Antibody Fv design against a bacterial PIN domain protein

The target is a PIN domain-containing protein from bacteria. The site of interest is a surface of helices and loops, with a few strand residues, where hydrophobic side chains lie among charged and polar ones.

Target sequence: MSIKYLLDTHTWVWWNMRPQNLSRKVTKLMENEDRYDELLLSAISPWEFSKLLEKGKIGISCNPEDWINTALEMPKLRFVHLTPIIAYRSTALPKPFHDDPADQIIVATAREENATILTKDKRILGYQYVQSLW

The binder is an antibody Fv. Starting design: VH: QVQLVQSGSELKKPGASVKVSCKASEYRSKDYIINWVKQAPGQGFEWMGWIKSKNLKITYAQGFTGRFVFSLDTSVSTAYLQISSLKAEDTATYYCANRSLVGLRYWGQGTTVTVSS VL: DVVMTQTPPSLPVNPGEPASISCRSSQSLEHLNGNTYLHWYLQKPGQSPQLLIYKVSNRLSGVPDRFSGSGSGTDFTLKISWVEAEDVGVYFCSQGIPTSPTFGGGTKLEIK

In silico complex, binder last:
Amino acid sequence: MSIKYLLDTHTWVWWNMRPQNLSRKVTKLMENEDRYDELLLSAISPWEFSKLLEKGKIGISCNPEDWINTALEMPKLRFVHLTPIIAYRSTALPKPFHDDPADQIIVATAREENATILTKDKRILGYQYVQSLW
Amino acid sequence: QVQLVQSGSELKKPGASVKVSCKASEYRSKDYIINWVKQAPGQGFEWMGWIKSKNLKITYAQGFTGRFVFSLDTSVSTAYLQISSLKAEDTATYYCANRSLVGLRYWGQGTTVTVSS
Amino acid sequence: DVVMTQTPPSLPVNPGEPASISCRSSQSLEHLNGNTYLHWYLQKPGQSPQLLIYKVSNRLSGVPDRFSGSGSGTDFTLKISWVEAEDVGVYFCSQGIPTSPTFGGGTKLEIK
């Protein structure tokens, strides 16, 4: 059985900028590559990062495209494209689930890949139709 | 837990060849990078280069581009370091080490190659 | 290419006392993404190296909290708040993950 973890946007950003913001559990997991087969990142996460920069919610000192390209170079990371089927399934998630499009796409991606989401978001952590942890 | 198990120590004469193996066990991913590192007696570490399992791309450090050959047999998860035309200066302990998110996380136990006439 | 200079080369310490090891790089280790890829390893007698601290100050899970790393730019420090007998060995700083690594010359920690 393949063991896959999907990084939500904040987990991905924090590993690359502020690893101290990760939980002890997530940090230990990411330090021990023998505990999983792949790390996944949804195509929506670079978009979310860009929106956070645009709104001034985070800041970086370098060109954002260079930052993104560097952060995509993580070992064992596979970038998961927003396919038509993931897009459709993101709007057809078992209810109840909140309406945030990025979270819907992340959850649908994790369900399609049979992956556990690494996330601090309590709304995802409480959602019974996807595996998640923090 | 990933373990890197290296072949046993070797005693060689100048001009001979040696092939050091490094077998990864309990490694879950087919996407790994094996680094080779030389430690001469009583000295620090010299990085020799790496080989990527994903595309078999090799990078050799300067000073290790001639007589040193890395290879990888992905079917048995085993990396190899071959040193030809052995010289006395090749006497060292050679380590394989796996690159991870946090640096060189997993190291083999080392293989001592002794070159003497 | 990047030269790593460690001081001191030998560090005799009484058990229970603090220890401090310095590492200097020939150029800034700060990466474009804001990380500094400076790591610390310990090679205990007769053993292969083990990672202690990654990216300046991040203690690997399972490493005692008496070990700490600090620094920026070209100057870095590993501190042991109190030395125990099990800490004996040679400490190395390293740079270069994701780039080509280079290593400091090592600091041999000994019990007086």
């Amino acid at each position: 059985m393949s063991i896959k973890y999907l990084l939500d946007t904040h987990t991905w950003v924090w590993w690359n900028m502020r690893p101290q913001n990760l939980s002890r559990k997530v940090t230990k997991l990411m330090e021990n590559e023998d505990r999983y087969d792949e790390l996944l990142l949804s195509a929506i996460s670079p978009w979310e990062f860009s929106k956070l920069l645009e709104k001034g919610k985070i800041g970086i000192s370098c060109n954002p495209e260079d930052w993104i390209n560097t952060a995509l170079e993580m070992p064992k990371l596979r970038f998961v494209h927003l396919t038509p089927i993931i897009a459709y399934r993101s709007t057809a998630l078992p209810k109840p689930f909140h309406d945030d499009p990025a979270d819907q796409i992340i959850v649908a991606t994790a369900r399609e890949e049979n992956a556990t989401i690494l996330t601090k978001d309590k709304r995802i952590l409480g959602y019974q139709y996807v595996q998640s942890l923090w | 837990q990933v373990q890197l198990v290296q072949s046993g120590s070797e005693l060689k004469k100048p001009g001979a060849s040696v092939k050091v193996s490094c077998k990864a066990s309990e490694y879950r991913s087919k996407d790994y990078i094996i680094n080779w590192v030389k430690q001469a007696p009583g000295q620090g570490f010299e990085w020799m280069g790496w080989i990527k399992s994903k595309n078999l791309k090799i990078t050799y450090a300067q000073g290790f581009t001639g007589r040193f050959v890395f290879s990888l047999d992905t079917s048995v998860s085993t990396a190899y370091l071959q040193i030809s035309s052995l010289k006395a200066e090749d006497t060292a302990t050679y380590y394989c080490a796996n690159r991870s998110l946090v640096g060189l996380r997993y190291w083999g136990q080392g293989t001592t190659v002794t070159v003497s006439s | 290419d990047v030269v790593m200079t460690q001081t001191p080369p030998s560090l005799p310490v009484n058990p229970g006392e603090p220890a401090s090891i310095s590492c200097r790089s020939s150029q800034s280790l700060e990466h474009l993404n804001g990380n500094t890829y400076l790591h610390w390893y310990l090679q205990k007698p007769g053993q292969s190296p083990q990672l202690l601290i990654y990216k300046v100050s991040n203690r690997l899970s399972g490493v005692p909290d008496r070990f700490s790393g600090s620094g920026s730019g070209t100057d870095f420090t590993l501190k042991i708040s109190w030395v125990e007998a099990e800490d004996v060995g040679v400490y190395f700083c390293s740079q270069g993950i994701p780039t080509s690594p280079t290593f400091g010359g090592g600091t041999k920690l000994e019990i007086k």

Numbering is sequential along each chain. Binder residues carry the prefix VH or VL, and residues without a prefix belong to the target. Every structure and every statement about binding here comes from computational prediction, not measurement. Each step edits the current lead and is compared with it. At first that is the starting design, which the prediction cannot place on the target with confidence.

Step 1. VL L32→M, in CDR-L1, scores about level with the starting design. In the variant's model the methionine rests against target C62 and D66, but there is no reliable earlier pose to compare it with. Trading one flexible hydrophobic side chain for another changes the chemistry little, and the edit is not kept.

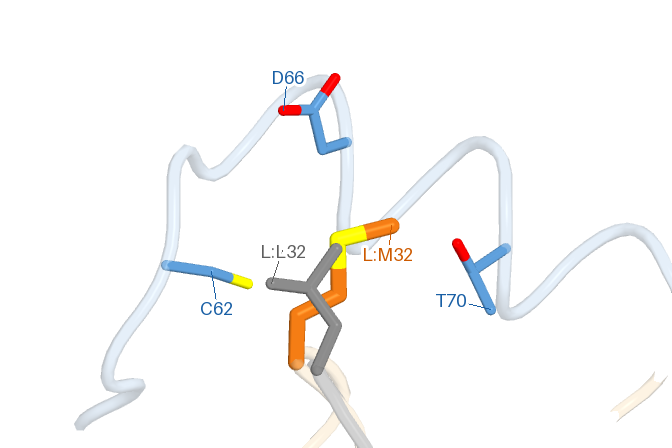
VL L32→M near target C62, D66 and T70, with the old side chain in gray, the new one in orange and target residues in blue. Dashes in these pictures mark polar contacts in a single prediction; the text goes by what most predictions agree on, which may be fewer bonds.

Step 2. VH R99→F, in CDR-H3, leaves predicted affinity essentially unchanged. The edit removes a positive charge and sets an aromatic ring against target P75. Rings often stack well on proline, but this contact brings no evident benefit, so the starting design remains the current lead.

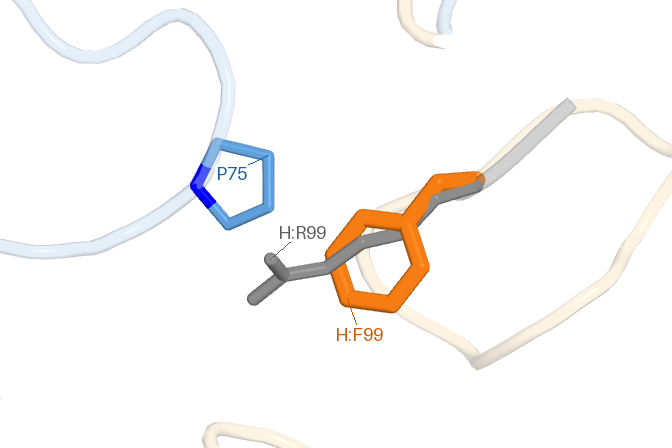
VH R99→F beside target P75.

Step 3. With VL K55→F, in CDR-L2, predicted affinity is much higher. Where the lysine design had no dependable placement, the phenylalanine now lies against target W15 and P19. Tryptophan and proline offer broad nonpolar faces, and a flat ring probably covers them better than a flexible, charged chain does. This variant becomes the current lead.

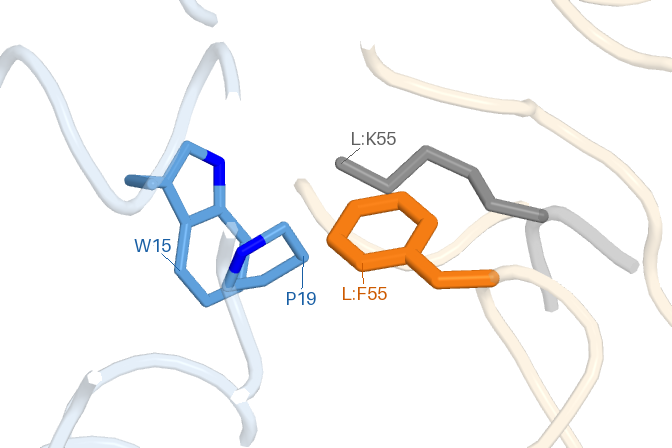
VL K55→F with target W15 and P19.

Step 4. VL L32→V is neither superior nor inferior by the score. Leucine touches target C62, and the shorter, branched valine does too. Together with the methionine of step 1, this suggests a contact that accepts hydrophobic side chains of several shapes. Leucine stays.

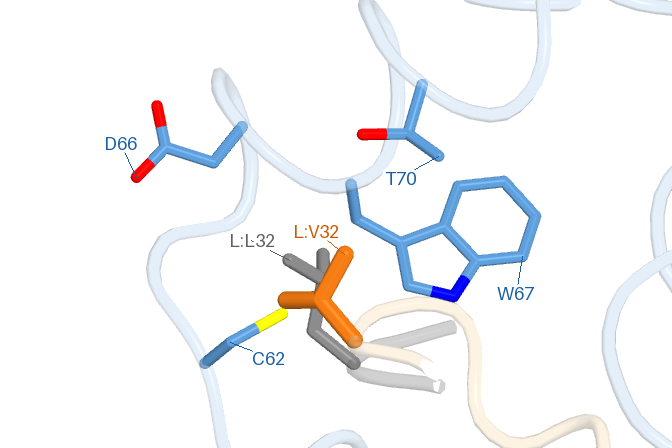
VL L32→V near target C62, D66, W67 and T70.

Step 5. VH L101→G, in CDR-H3, scores far below the current lead. The leucine nestles among target W15, M30, M74 and P75, while its backbone hydrogen-bonds to E33. With glycine, the Fv can no longer be placed reliably. The likely reason is that leucine anchors the loop in a hydrophobic hollow, which glycine leaves empty while also making the backbone more flexible. The edit is dropped.

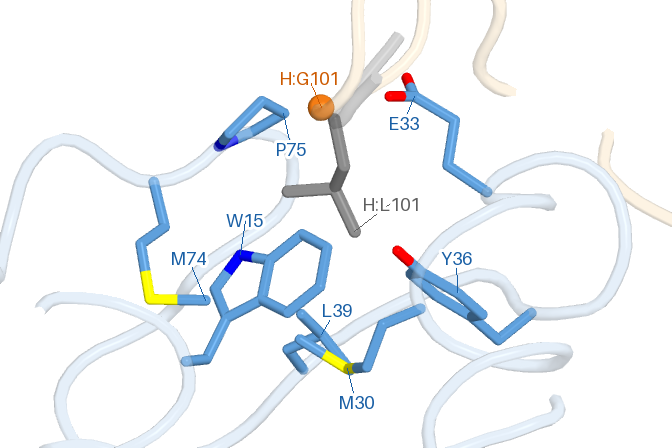
VH L101→G amid target W15, M30, E33, Y36, L39, M74 and P75.

Step 6. Predicted affinity is much lower after VL Y54→D, a framework edit next to CDR-L2. The tyrosine both lies against target E31 and hydrogen-bonds to it, whereas the aspartate variant has no trustworthy pose. Aspartate lacks the ring's surface and reach, and it would bring a negative charge near a glutamate. Either could contribute, and tyrosine is retained.

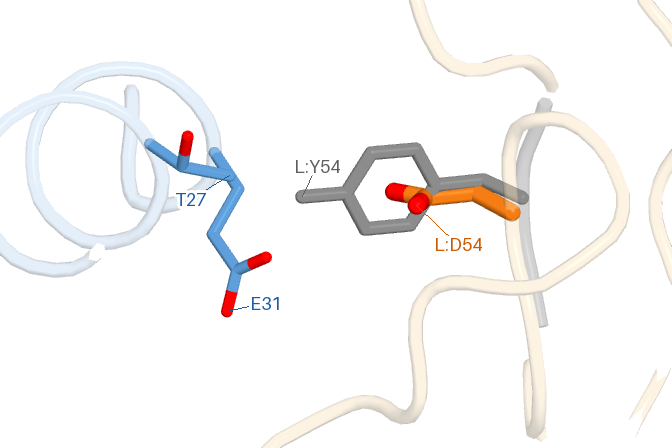
VL Y54→D near target T27 and E31, with the variant laid onto the earlier design's pose.

Step 7. VH R105→I, in CDR-H3, is far inferior by the score. The arginine donates hydrogen bonds to the backbone of target E31 and to N32. An isoleucine side chain can form no such bonds, and the predicted placement becomes uncertain. This polar, largely acidic stretch of the target appears to suit a long, positively charged donor, so arginine stays.

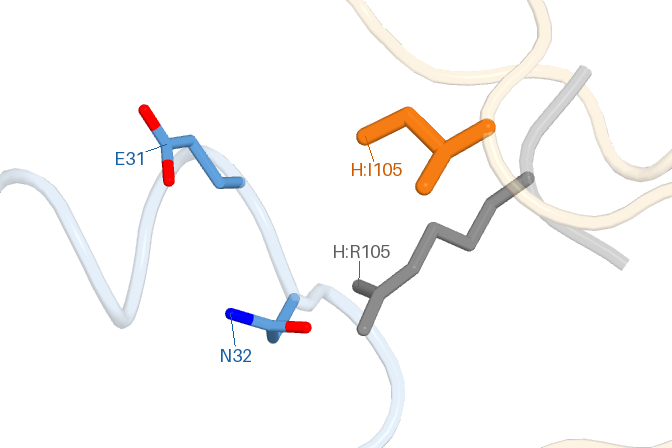
VH R105→I with target E31 and N32.

Step 8. VL Y54→L also scores far below the current lead, again without a dependable pose. Leucine is uncharged, so repulsion from target E31 cannot be the whole explanation at this position. Both leucine and aspartate lack tyrosine's ring and hydroxyl, which points to the combined packing and hydrogen bond with E31 as what matters. The two variants do not separate those roles, and tyrosine is kept.

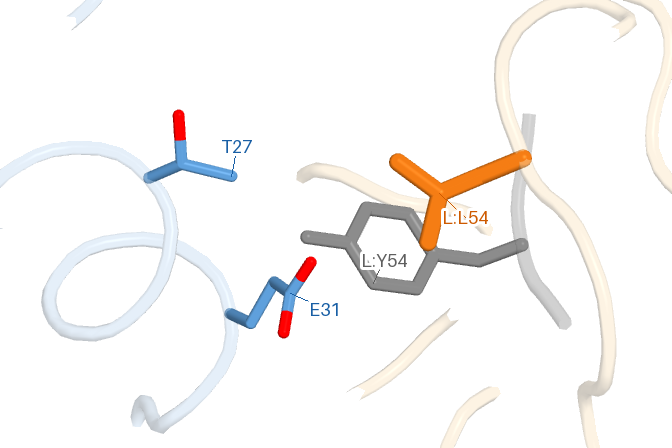
VL Y54→L near target T27 and E31.

Step 9. For VL F55→V, predicted affinity is lower. Phenylalanine spans target W15 and P19, while valine only grazes P19. Nearby, VH V102 shifts from W15 to M30, and VL N35 leaves P19 to touch M17 and hydrogen-bond to the N16 backbone. These new contacts do not make up the difference. Hydrophobic character alone seems insufficient at VL 55 without the size to cover W15, and phenylalanine stays.

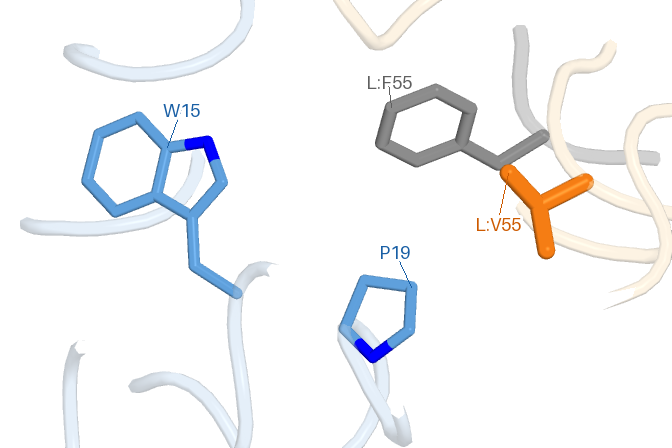
VL F55→V with target W15 and P19.

Step 10. VL Y37→F, in CDR-L1, makes no real difference to the score. The tyrosine only brushes target N16, and the phenylalanine has no consistent contact with the target. VL N33 meanwhile moves its hydrogen bond from the backbone of N16 to that residue's side chain. The hydroxyl of VL Y37 appears to contribute little, and the current lead is unchanged.

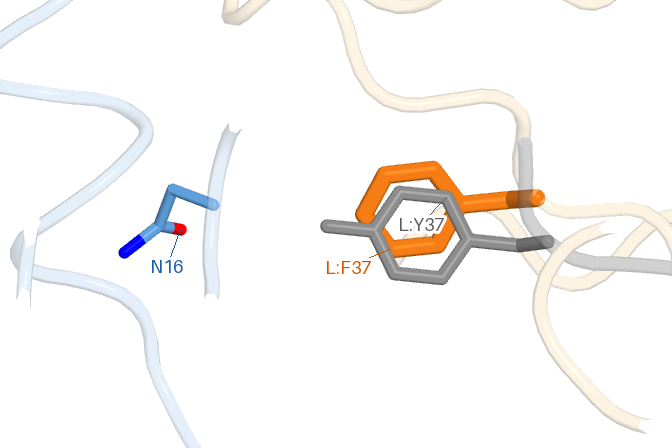
VL Y37→F near target N16.

Step 11. The variant with VL N35→I, also in CDR-L1, is inferior by the score. Asparagine sits against target P19, and isoleucine contacts N16 instead. A branched, nonpolar side chain may be a poorer fit beside that polar residue, or may disturb a loop shape that asparagine allows. The contacts do not settle the cause, and the edit is discarded.

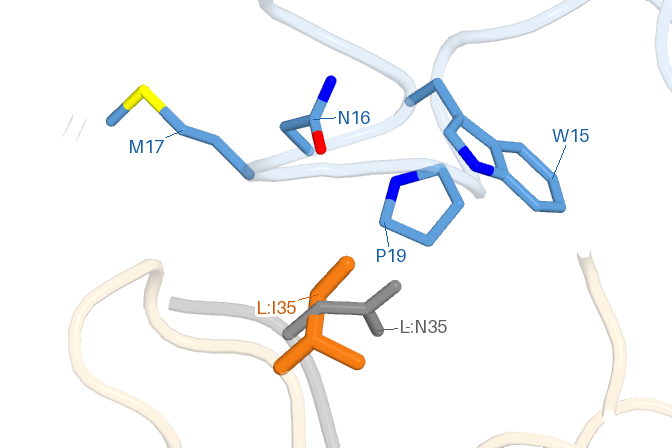
VL N35→I with target W15, N16, M17 and P19.

Step 12. VL N33→Y, in CDR-L1, scores above the current lead. The asparagine hydrogen-bonds to the backbone of target N16, touches W67 and bonds to W67 through its own backbone. The tyrosine makes only glancing contact with M17, so its own contacts do not explain the gain.

The interface shifts more widely, however. VL N35 gains backbone-to-backbone hydrogen bonds with target N16 and M17, and VH K52 forms a salt bridge with E73. Packing is lost between VH V2 and D34, VH R28 and I3, and VH L101 and P75. The benefit may come from this reseating of the Fv, and the edit is carried forward.

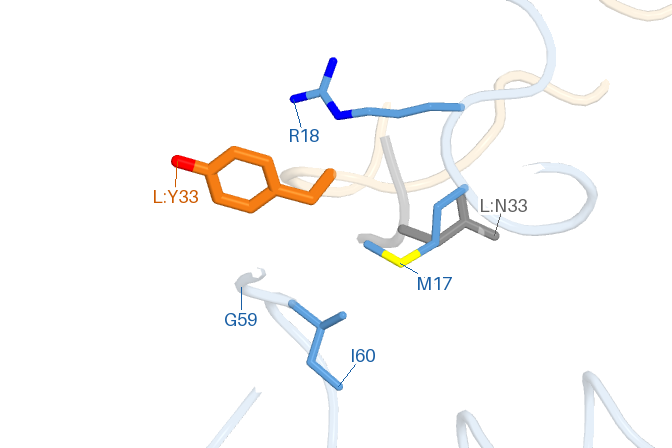
VL N33→Y near target M17, R18, G59 and I60, with the old binder laid onto the new pose.

Step 13. VH K52→R, in CDR-H2, gives higher predicted affinity. Arginine keeps lysine's salt bridge with target E73 and adds hydrogen bonds to the backbone of E73 and M74. Its broad guanidinium group can serve a carboxylate and backbone carbonyls at once, which plausibly explains the advantage. CDR-H1 also engages the adjoining loop: VH S29 touches K76, VH D31 hydrogen-bonds to the K76 backbone, and VH I33 meets P75. The variant becomes the current lead.

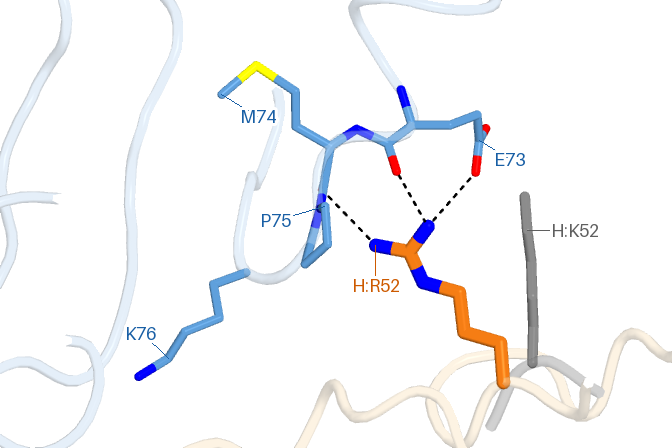
VH K52→R with target E73, M74, P75 and K76.

Step 14. VH S100→F, in CDR-H3, is far inferior by the score. Serine makes only light contact with target E33 and P75, whereas phenylalanine presses against E31, N32, E33 and D34. VH V2 and VH R28 regain their packing on D34 and I3, and VH R105 regains its bond to N32.

At the same time, VH R28 loses a hydrogen bond to the Y36 backbone, VH R52 loses its bond to the E73 backbone, and VH I33 comes off P75. A bulky nonpolar ring probably suits this acidic stretch poorly and pushes the neighboring loops out of position. Serine is retained.

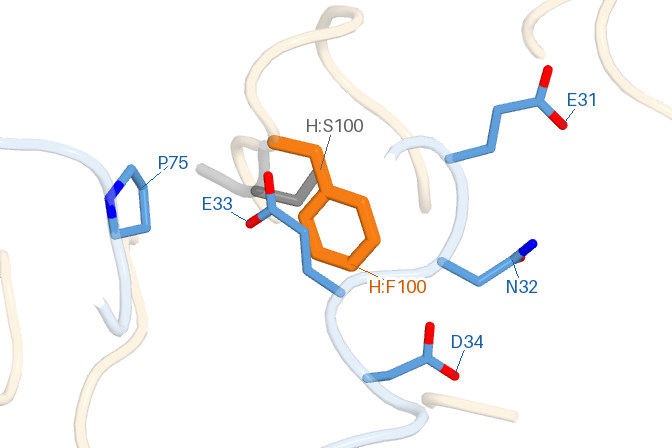
VH S100→F with target E31, N32, E33, D34 and P75.

Step 15. VL F55→K, which restores the original residue, scores below the current lead. Lysine still touches target P19, but it exchanges the ring's packing on W15 for a hydrogen bond to the W15 backbone. VL Y54 picks up W15, VL N35 touches W67, and the VL E30 backbone bonds to target S61. Against that, VH R28 loses its bond to the Y36 backbone, and VH R52 loses its bonds to the E73 and M74 backbone. As in steps 3 and 9, a ring covering W15 and P19 appears preferable, and phenylalanine stays.

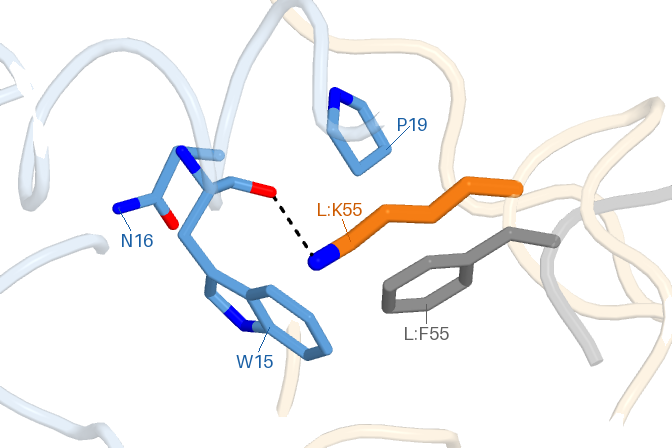
VL F55→K with target W15, N16 and P19.

The best design overall comes from step 13 and carries VL K55→F / VL N33→Y / VH K52→R. Its predicted affinity is much higher than that of the starting design, and its interface is modelled with confidence.

Final design: VH: QVQLVQSGSELKKPGASVKVSCKASEYRSKDYIINWVKQAPGQGFEWMGWIRSKNLKITYAQGFTGRFVFSLDTSVSTAYLQISSLKAEDTATYYCANRSLVGLRYWGQGTTVTVSS VL: DVVMTQTPPSLPVNPGEPASISCRSSQSLEHLYGNTYLHWYLQKPGQSPQLLIYFVSNRLSGVPDRFSGSGSGTDFTLKISWVEAEDVGVYFCSQGIPTSPTFGGGTKLEIK

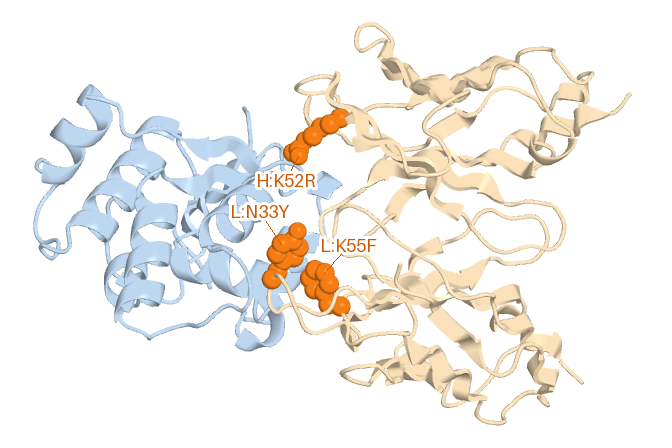
The whole final complex, with the target in pale blue, the binder in pale orange and side chains that differ from the start as orange spheres.

The predictions favor a binder that covers the hydrophobic surface around target W15 from both chains. This means an aromatic ring at VL 55 across W15 and P19, and a substantial aliphatic side chain at VH 101, where leucine in the final model sits among W15, M30, L39, M74 and P75.

Around that center, they favor hydrogen-bond donors facing acidic side chains and exposed backbone. Tyrosine at VL 54 and arginine at VH 105 engage target E31, and arginine at VH 52 engages E73 and M74. VH R28 also forms a salt bridge with D37, though no edit tests it. In CDR-L1, asparagine is preferred to isoleucine at VL 35, and tyrosine to asparagine at VL 33. That tyrosine lies against W67 and T70 in the final model, but its contacts vary between models, so its role is less certain.

VL 32 and VL 37 tolerate the conservative edits tried. The predictions argue against stripping the side chain from VH 101, putting a small or charged residue at VL 55, replacing VL Y54 or VH R105 with a side chain that cannot donate a hydrogen bond, and forcing a bulky ring into VH 100 against the polar stretch from target E31 to D34.